# Fitting a minibinder to ribonuclease P protein component 1

A tyrosine stands out from one strand of our target site, offering a ring to pack against and both a hydroxyl and a backbone for hydrogen bonds. It belongs to archaeal ribonuclease P protein component 1, part of the enzyme that trims precursor tRNA.

The target sequence is: MISEKNIVQHELIGLEVEVLECTDASKKGLQGTVIDETQSTLILSDTKGESKRIPKAECTFRFSLKGDKIYVLGTLLVGRSADRTKKRLKKW

The starting binder, 65 residues long, is: PSEDEMEESAQSAYRAFIHKSDKRHDELKRQGKTEEAERYFSGAIKFANAVMEAVIKAEQELANQ

Predicted complex (target, then binder):
């Protein structure tokens, strides 16, 4: 079960997301659904269905799940999802 | 407290702070104060991020011992 305590340890694909802040101001305010991720980026499908590549470490994200909002500093999301689910960030 | 407990506490505080700031941002927007809302929320986020990055750096330094 995904929650604010463990979201950085789970696959992000399928979650709704908004970019709250980013060093690239053109990315601020983008909303959509996560459709893929790389070690350093999230790929979201925006409200028009266009794919956008968002740098994880340069942004702050708001994820939405069943009406709950989960705020995550993108630095904590760096790495492939398989690596995150094994590491439990605390030992990093 | 362990390093695990410190990180969980910091993430919890980060989320609570941003959530409260998001609520105020929404309230200001409903009042028609869109520019004020954006300045407020951007500043709140940047502050919280700086604090969280400092915690992450400190935890990384401890883990390297």
């Amino acid at each position: 079960m995904i929650s604010e305590k463990n979201i950085v340890q789970h696959e992000l694909i399928g979650l709704e997301v908004e970019v709250l802040e980013c060093t690239d101001a053109s990315k601020k305010g983008l909303q959509g659904t996560v459709i893929d991720e790389t070690q350093s980026t999230l790929i979201l499908s925006d409200t028009k269905g266009e794919s956008k590549r968002i740098p994880k470490a340069e942004c702050t994200f708001r994820f939405s799940l069943k009406g709950d909002k989960i705020y995550v500093l993108g630095t904590l999301l760096v790495g492939r999802s398989a690596d995150r689910t094994k590491k439990r960030l605390k030992k990093w | 407290p362990s390093e695990d407990e410190m990180e969980e506490s910091a993430q919890s505080a980060y989320r609570a702070f941003i959530h409260k700031s998001d609520k105020r941002h929404d309230e200001l927007k409903r009042q028609g104060k869109t520019e004020e809302a954006e300045r407020y929320f951007s500043g709140a986020i940047k502050f919280a991020n700086a604090v969280m990055e400092a915690v992450i750096k400190a935890e990384q330094e401890l883990a390297n011992q």

Every structure and outcome here comes from a prediction model, so treat the effects on binding as plausible estimates that nobody has measured.

At the start, binder helix 1 lies along target Y71, V72, L73 and L76, while helix 2 covers target L20, E21 and T60 and continues toward target L76. Each design modifies the template, our best design so far, and replaces it only by ranking higher. Residues belong to the binder unless marked as the target's.

## Design 1

Problem: What happens with E to Q at position 8, D to I at position 22 and S to Y at position 42?

Solution: The design ranks far lower, and the model cannot place it reliably. In the template, D22 forms a salt bridge with target R62 and a hydrogen bond with target Y71, while S42 bonds to target E21. Isoleucine cannot make those bonds and tyrosine may be too bulky, but the three substitutions cannot be judged separately.

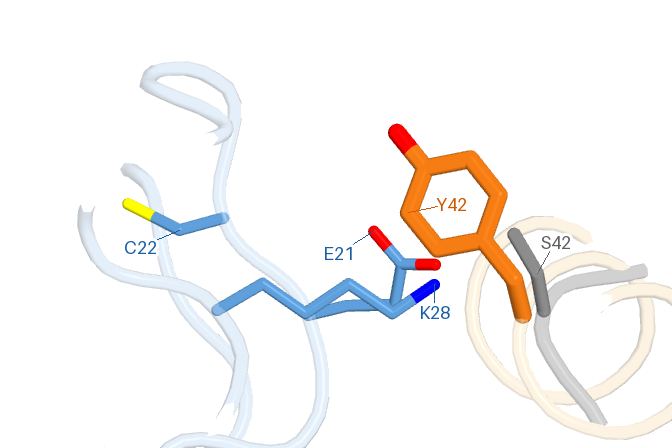
S to Y at position 42, overlaid on the template's pose, with the old side chain gray, the new one orange and target E21, C22 and K28 blue. These views use one predicted model apiece and draw its polar contacts as dashes; the text follows the consensus of the predictions, so the two can differ.

## Design 2

Problem: How about E to L at position 3 with E to D at position 59?

Solution: The predicted effect is neutral. Neither position holds a steady contact before or after. R15 trades its bond to the backbone of target Y71 for a salt bridge with target E4.

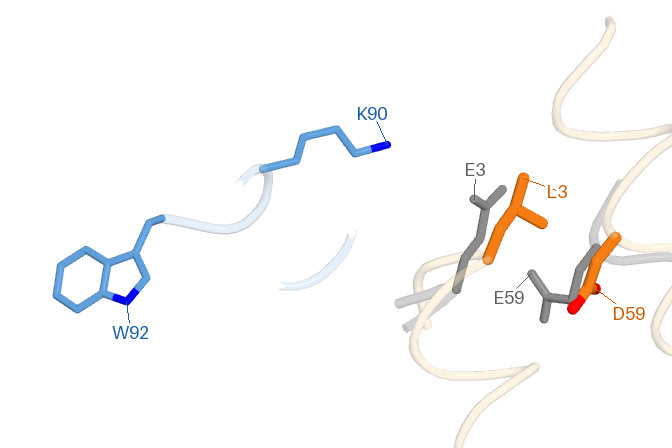
E to L at position 3 and E to D at position 59, with target K90 and W92.

## Design 3

Problem: What do you expect from I to W at position 45?

Solution: Binding becomes far less likely, by the model, and no dependable pose emerges. I45, on helix 2, nestles against target L20, E21 and T60, a space probably too tight for tryptophan's double ring.

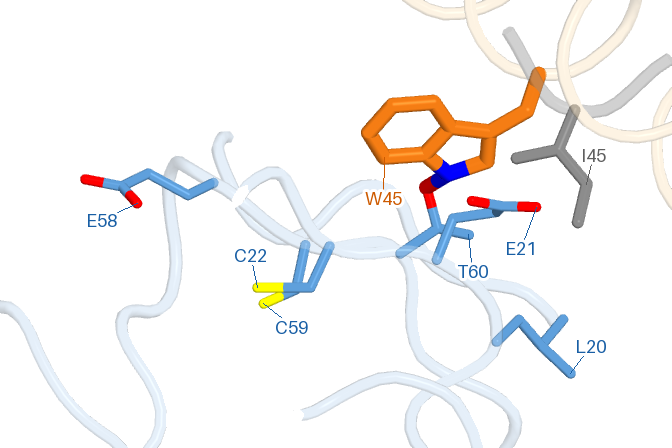
I to W at position 45, with target L20, E21 and T60.

## Design 4

Problem: Where do D to E at position 4 and A to L at position 63 take us?

Solution: The rank hardly moves. Either acid at position 4 only grazes target K91, and position 63 has no steady partner. E53 stops packing against target T75, at no evident cost.

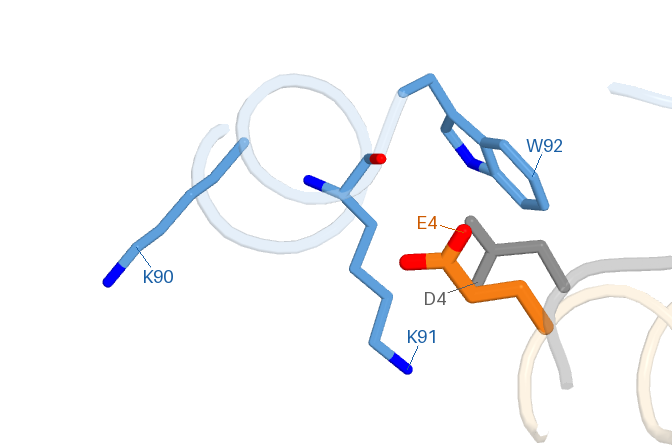
D to E at position 4, with target K90, K91 and W92.

## Design 5

Problem: What follows from E to L at position 7 and E to D at position 38?

Solution: This design ranks higher and becomes the template. Position 7 still only brushes target L76, though leucine may suit that nonpolar neighbor better than a charge does. The shorter D38 loses the salt bridge to target K28, while K46 gains one with target E21. We cannot tell which substitution helps.

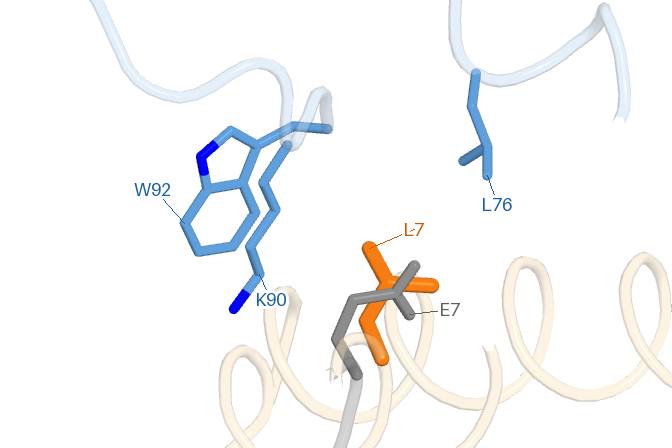
E to L at position 7, with target L76, K90 and W92.

## Design 6

Problem: How does Q to S at position 11 fare?

Solution: It ranks lower. Glutamine reaches from helix 1 to rest against target L76, whereas serine scarcely gets there, suggesting that length matters. The salt bridge from K46 to target E21 also disappears.

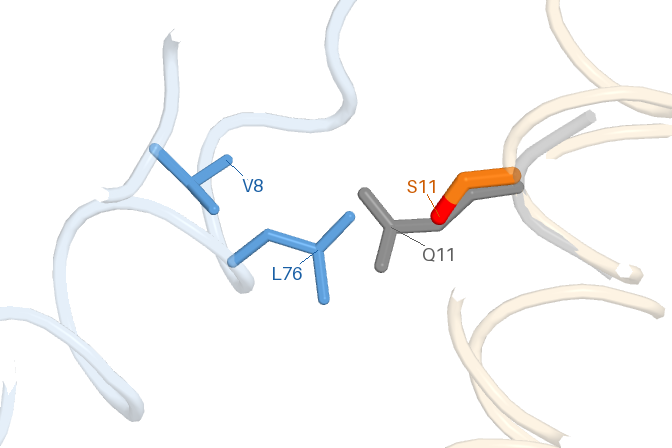
Q to S at position 11, with target V8 and L76.

## Design 7

Problem: What about E to D at position 53 with E to P at position 59?

Solution: The predicted effect is negative. E53 lies against target L73 and T75, hydrogen bonding to the latter, and the shorter aspartate loses all of this. Position 59 makes no steady contact either way, but proline may disturb helix 2.

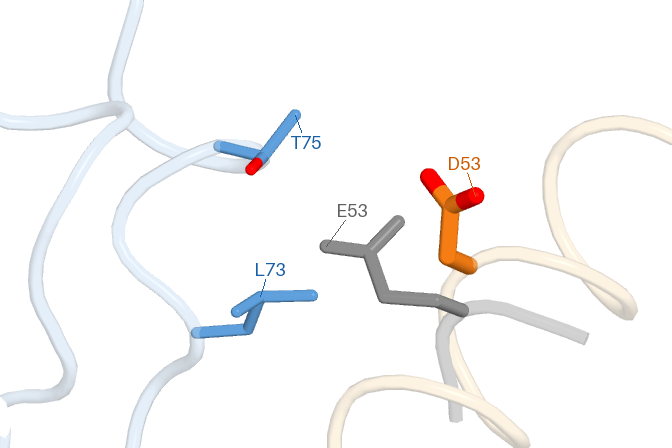
E to D at position 53, with target L73 and T75.

## Design 8

Problem: What would you predict for Q to M at position 11?

Solution: The design is less likely to bind, by the model. Methionine keeps the contact with target L76. Y14 loses target V72, but L7 gains target W92 and R15 regains the backbone of target Y71. These contacts give no clear explanation, though glutamine's polar tip may matter alongside its length.

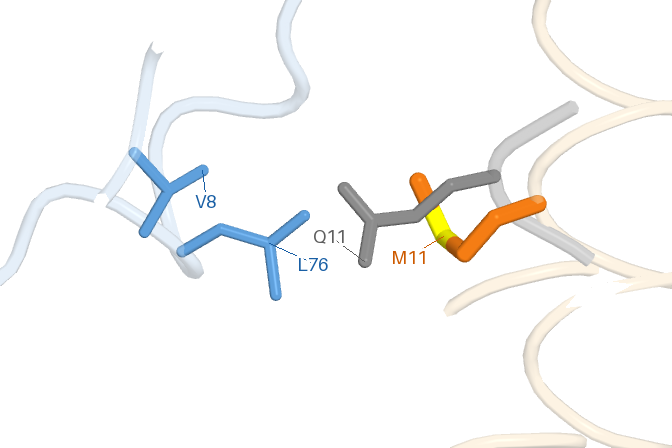
Q to M at position 11, with target V8 and L76.

## Design 9

Problem: What does R to S at position 15 do?

Solution: The predicted effect is positive, giving us a new template. In the previous one, arginine engages only target E4, partly through a salt bridge. Serine sits against target E4 and Y71 and hydrogen bonds to the latter's backbone, as Q11 now does too. A small polar side chain plausibly lets helix 1 settle against this strand.

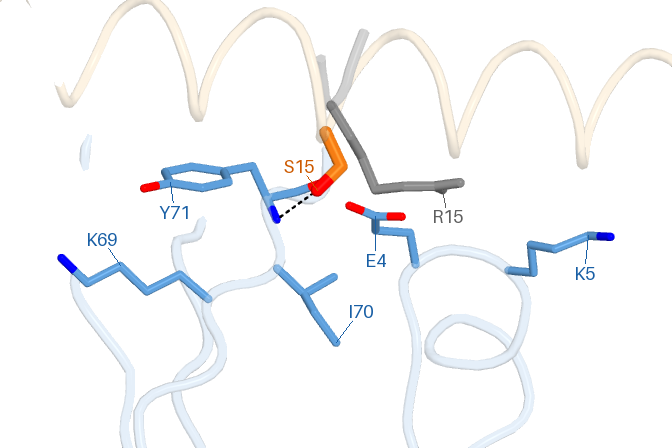
R to S at position 15, with target E4, I70 and Y71.

## Design 10

Problem: How do S to E at position 12 and I to L at position 18 affect the ranking?

Solution: It stays about level. E12 firms up a faint contact with target K5, and leucine leans on target Y71 as the similarly sized isoleucine does.

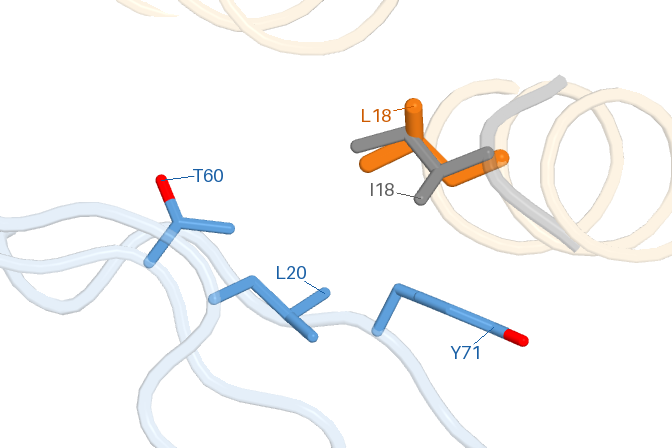
I to L at position 18, with target L20, T60 and Y71.

## Design 11

Problem: What comes of E to W at position 8 and I to Y at position 18?

Solution: The design ranks far lower. Both rings add contacts, W8 with target K5, V8 and Q9, and Y18 with target L20 and T60. Yet D22 loses its hold on target R62 and Y71. The extra bulk may displace interactions worth more than those it adds.

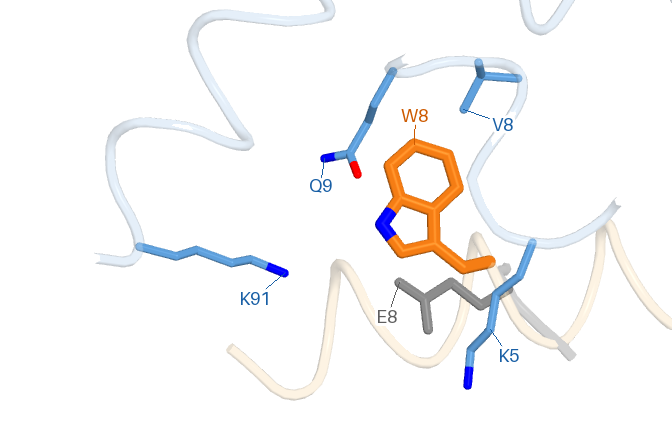
E to W at position 8, with target K5, V8 and Q9.

## Design 12

Problem: What does I to L at position 18 do alone?

Solution: Predicted binding is essentially unchanged. Both side chains rest on target Y71, which seems indifferent to where they branch. The template keeps I18.

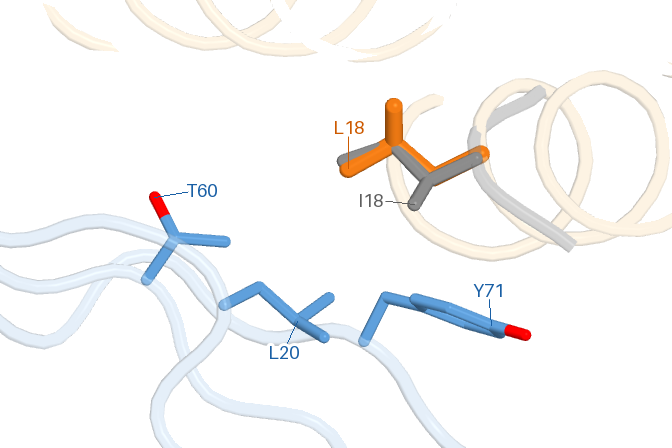
I to L at position 18, with target L20, T60 and Y71.

## Design 13

Problem: What if we combine I to L at position 18, V to A at position 51 and I to L at position 56?

Solution: The design ranks about the same. L18 preserves the contact with target Y71, L56 preserves those with target T75 and L76, and position 51 stays out of the interface. Y14 gains a hydrogen bond to the backbone of target L73, while E53 loses one to target T75.

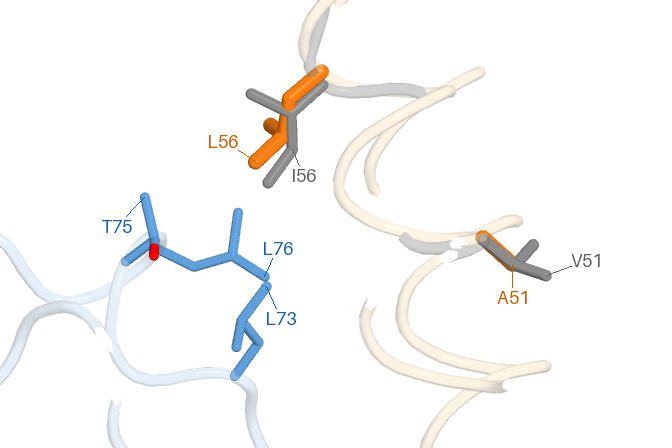
I to L at position 56 and V to A at position 51, with target L73, T75 and L76.

## Design 14

Problem: How would you judge Y to R at position 14, I to L at position 45 and N to I at position 49?

Solution: The predicted effect is strongly negative, leaving no trustworthy pose. In the template, Y14 covers target Y71, V72 and L73, and both Y14 and N49 hydrogen bond to target T60, which I45 also touches. Putting a charge on that largely nonpolar patch and removing asparagine's amide could each hurt.

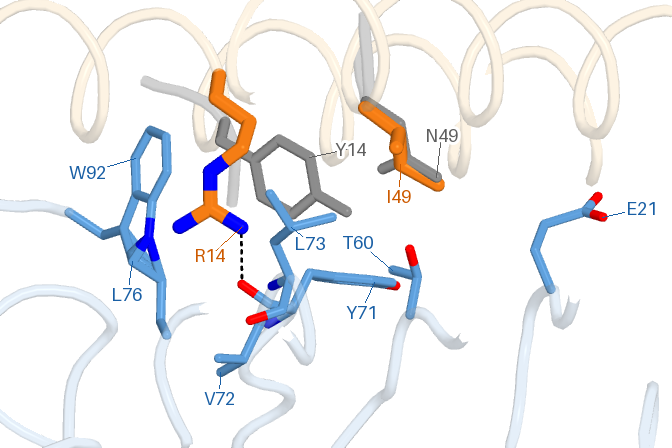
Y to R at position 14 and N to I at position 49, with target T60, Y71, V72 and L73.

## Design 15

Problem: What is the effect of S to L at position 15?

Solution: By the model, the design is much less likely to bind. Leucine still touches target E4 and Y71 but has no hydroxyl for the backbone bond. The binder shifts, and Q11 and Y14 both lose target Y71. A bulky, branched side chain apparently pushes helix 1 out of place.

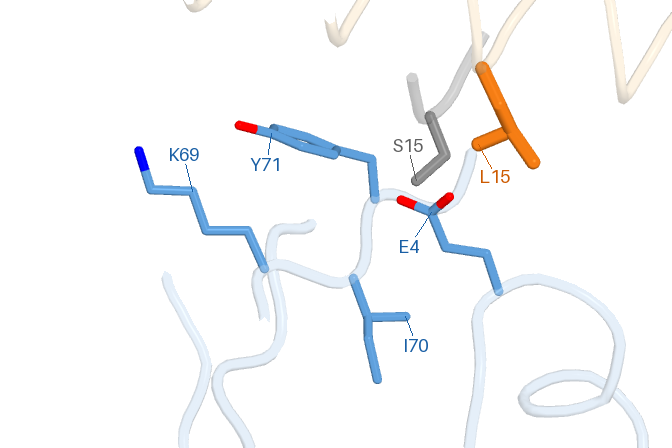
S to L at position 15, with target E4, K69 and Y71.

## Design 16

Problem: Where do E to L at position 3, D to E at position 38 and E to L at position 59 lead?

Solution: The design ranks higher and takes over as template. All three positions previously lack steady contacts. Now L3 rests on target L89, L59 grazes it, and E38 restores the salt bridge to target K28, despite lying near the like-charged target E21. L7 and Q60 also meet target W92. Nonpolar cover for the target's tail may help, though no substitution is tested alone.

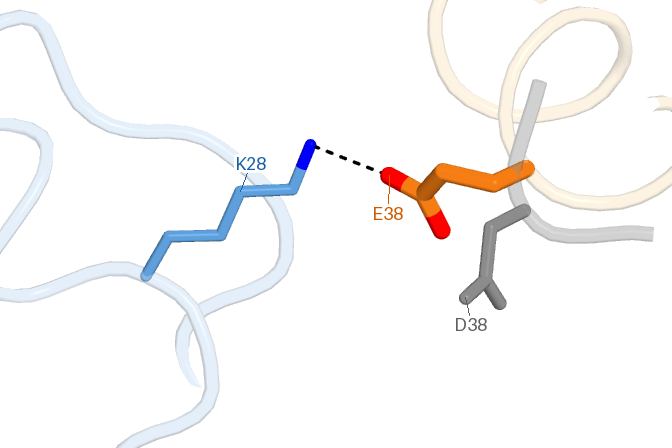
D to E at position 38, with target K28.

## Design 17

Problem: What do you make of Q to I at position 11, I to W at position 18 and L to W at position 59?

Solution: Together they rank far lower. I11 touches target E4 and L76 but forfeits glutamine's bond to the backbone of target Y71. W18 spreads onto target L20 and T60, while positions 3 and 59 lose target L89. Lost contacts and crowding are both plausible causes.

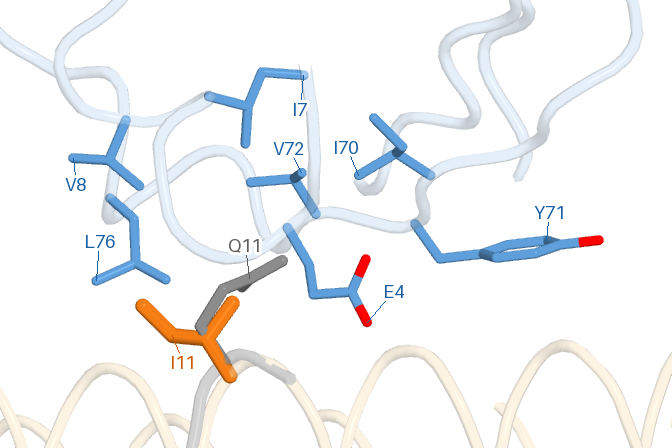
Q to I at position 11, with target E4, Y71 and L76.

## Design 18

Problem: How do Y to V at position 14 and M to L at position 52 turn out?

Solution: Their predicted effect is large and negative. Valine loses all of tyrosine's packing on target Y71, V72 and L73, whereas L52 keeps target L73 and adds target L76. The missing ring is the likelier cause.

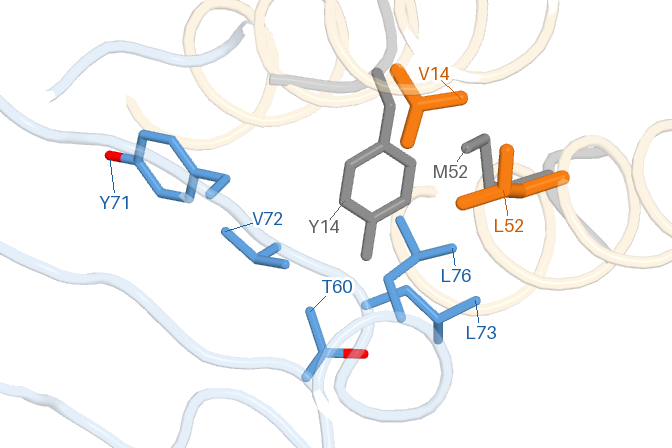
Y to V at position 14 and M to L at position 52, with target Y71, V72, L73 and L76.

## Design 19

Problem: What results from S to A at position 12 with I to L at position 18?

Solution: The model finds binding about equally likely. A12 settles against target K5, and L18 retains target Y71. D4 gains a salt bridge with target R88 as E38 loses its own with target K28.

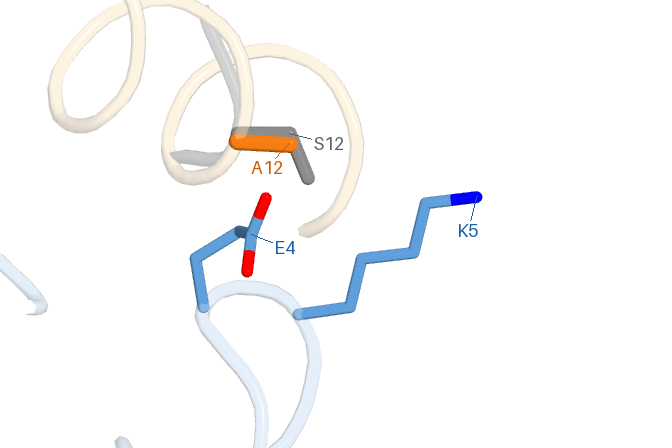
S to A at position 12, with target E4 and K5.

## What this target wants

Design 16 is the best overall, ranking far higher than the start with a confidently predicted interface. It carries E to L at positions 3, 7 and 59, and R to S at position 15.

Its sequence is: PSLDEMLESAQSAYSAFIHKSDKRHDELKRQGKTEEAERYFSGAIKFANAVMEAVIKALQELANQ

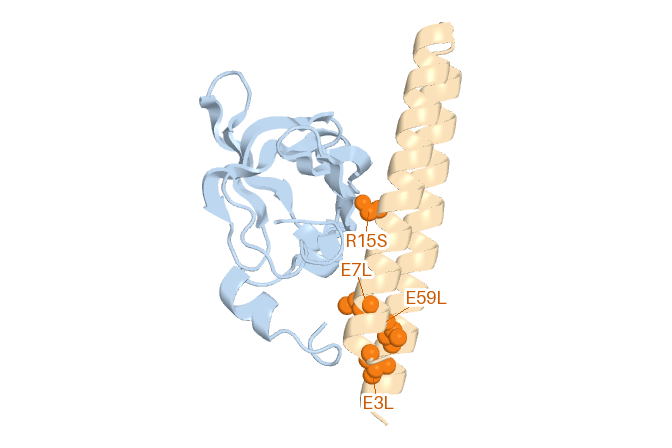
The final complex, with the target pale blue, the binder pale orange and side chains that differ from the start as orange spheres.

The predictions favor a helix 1 fitted closely around target Y71. That means glutamine at position 11 and a small serine at 15 to bond with its backbone, an aromatic ring at 14, isoleucine or leucine at 18, and an acid at 22 that also pairs with target R62.

On helix 2, they favor a moderately sized nonpolar residue at 45, flanked by S42 and N49 bonding to target E21 and T60. Leucines near the binder's ends appear to suit target L76, L89 and W92. Single substitutions support the preferences at 11, 15 and 45 and the tolerance at 18, while the rest are inferred from combinations.

The predictions argue against large rings at 18, 42 or 45, leucine at 15, proline in helix 2, and giving up Y14 or the hydrogen bonds around target Y71 in exchange for more packing elsewhere.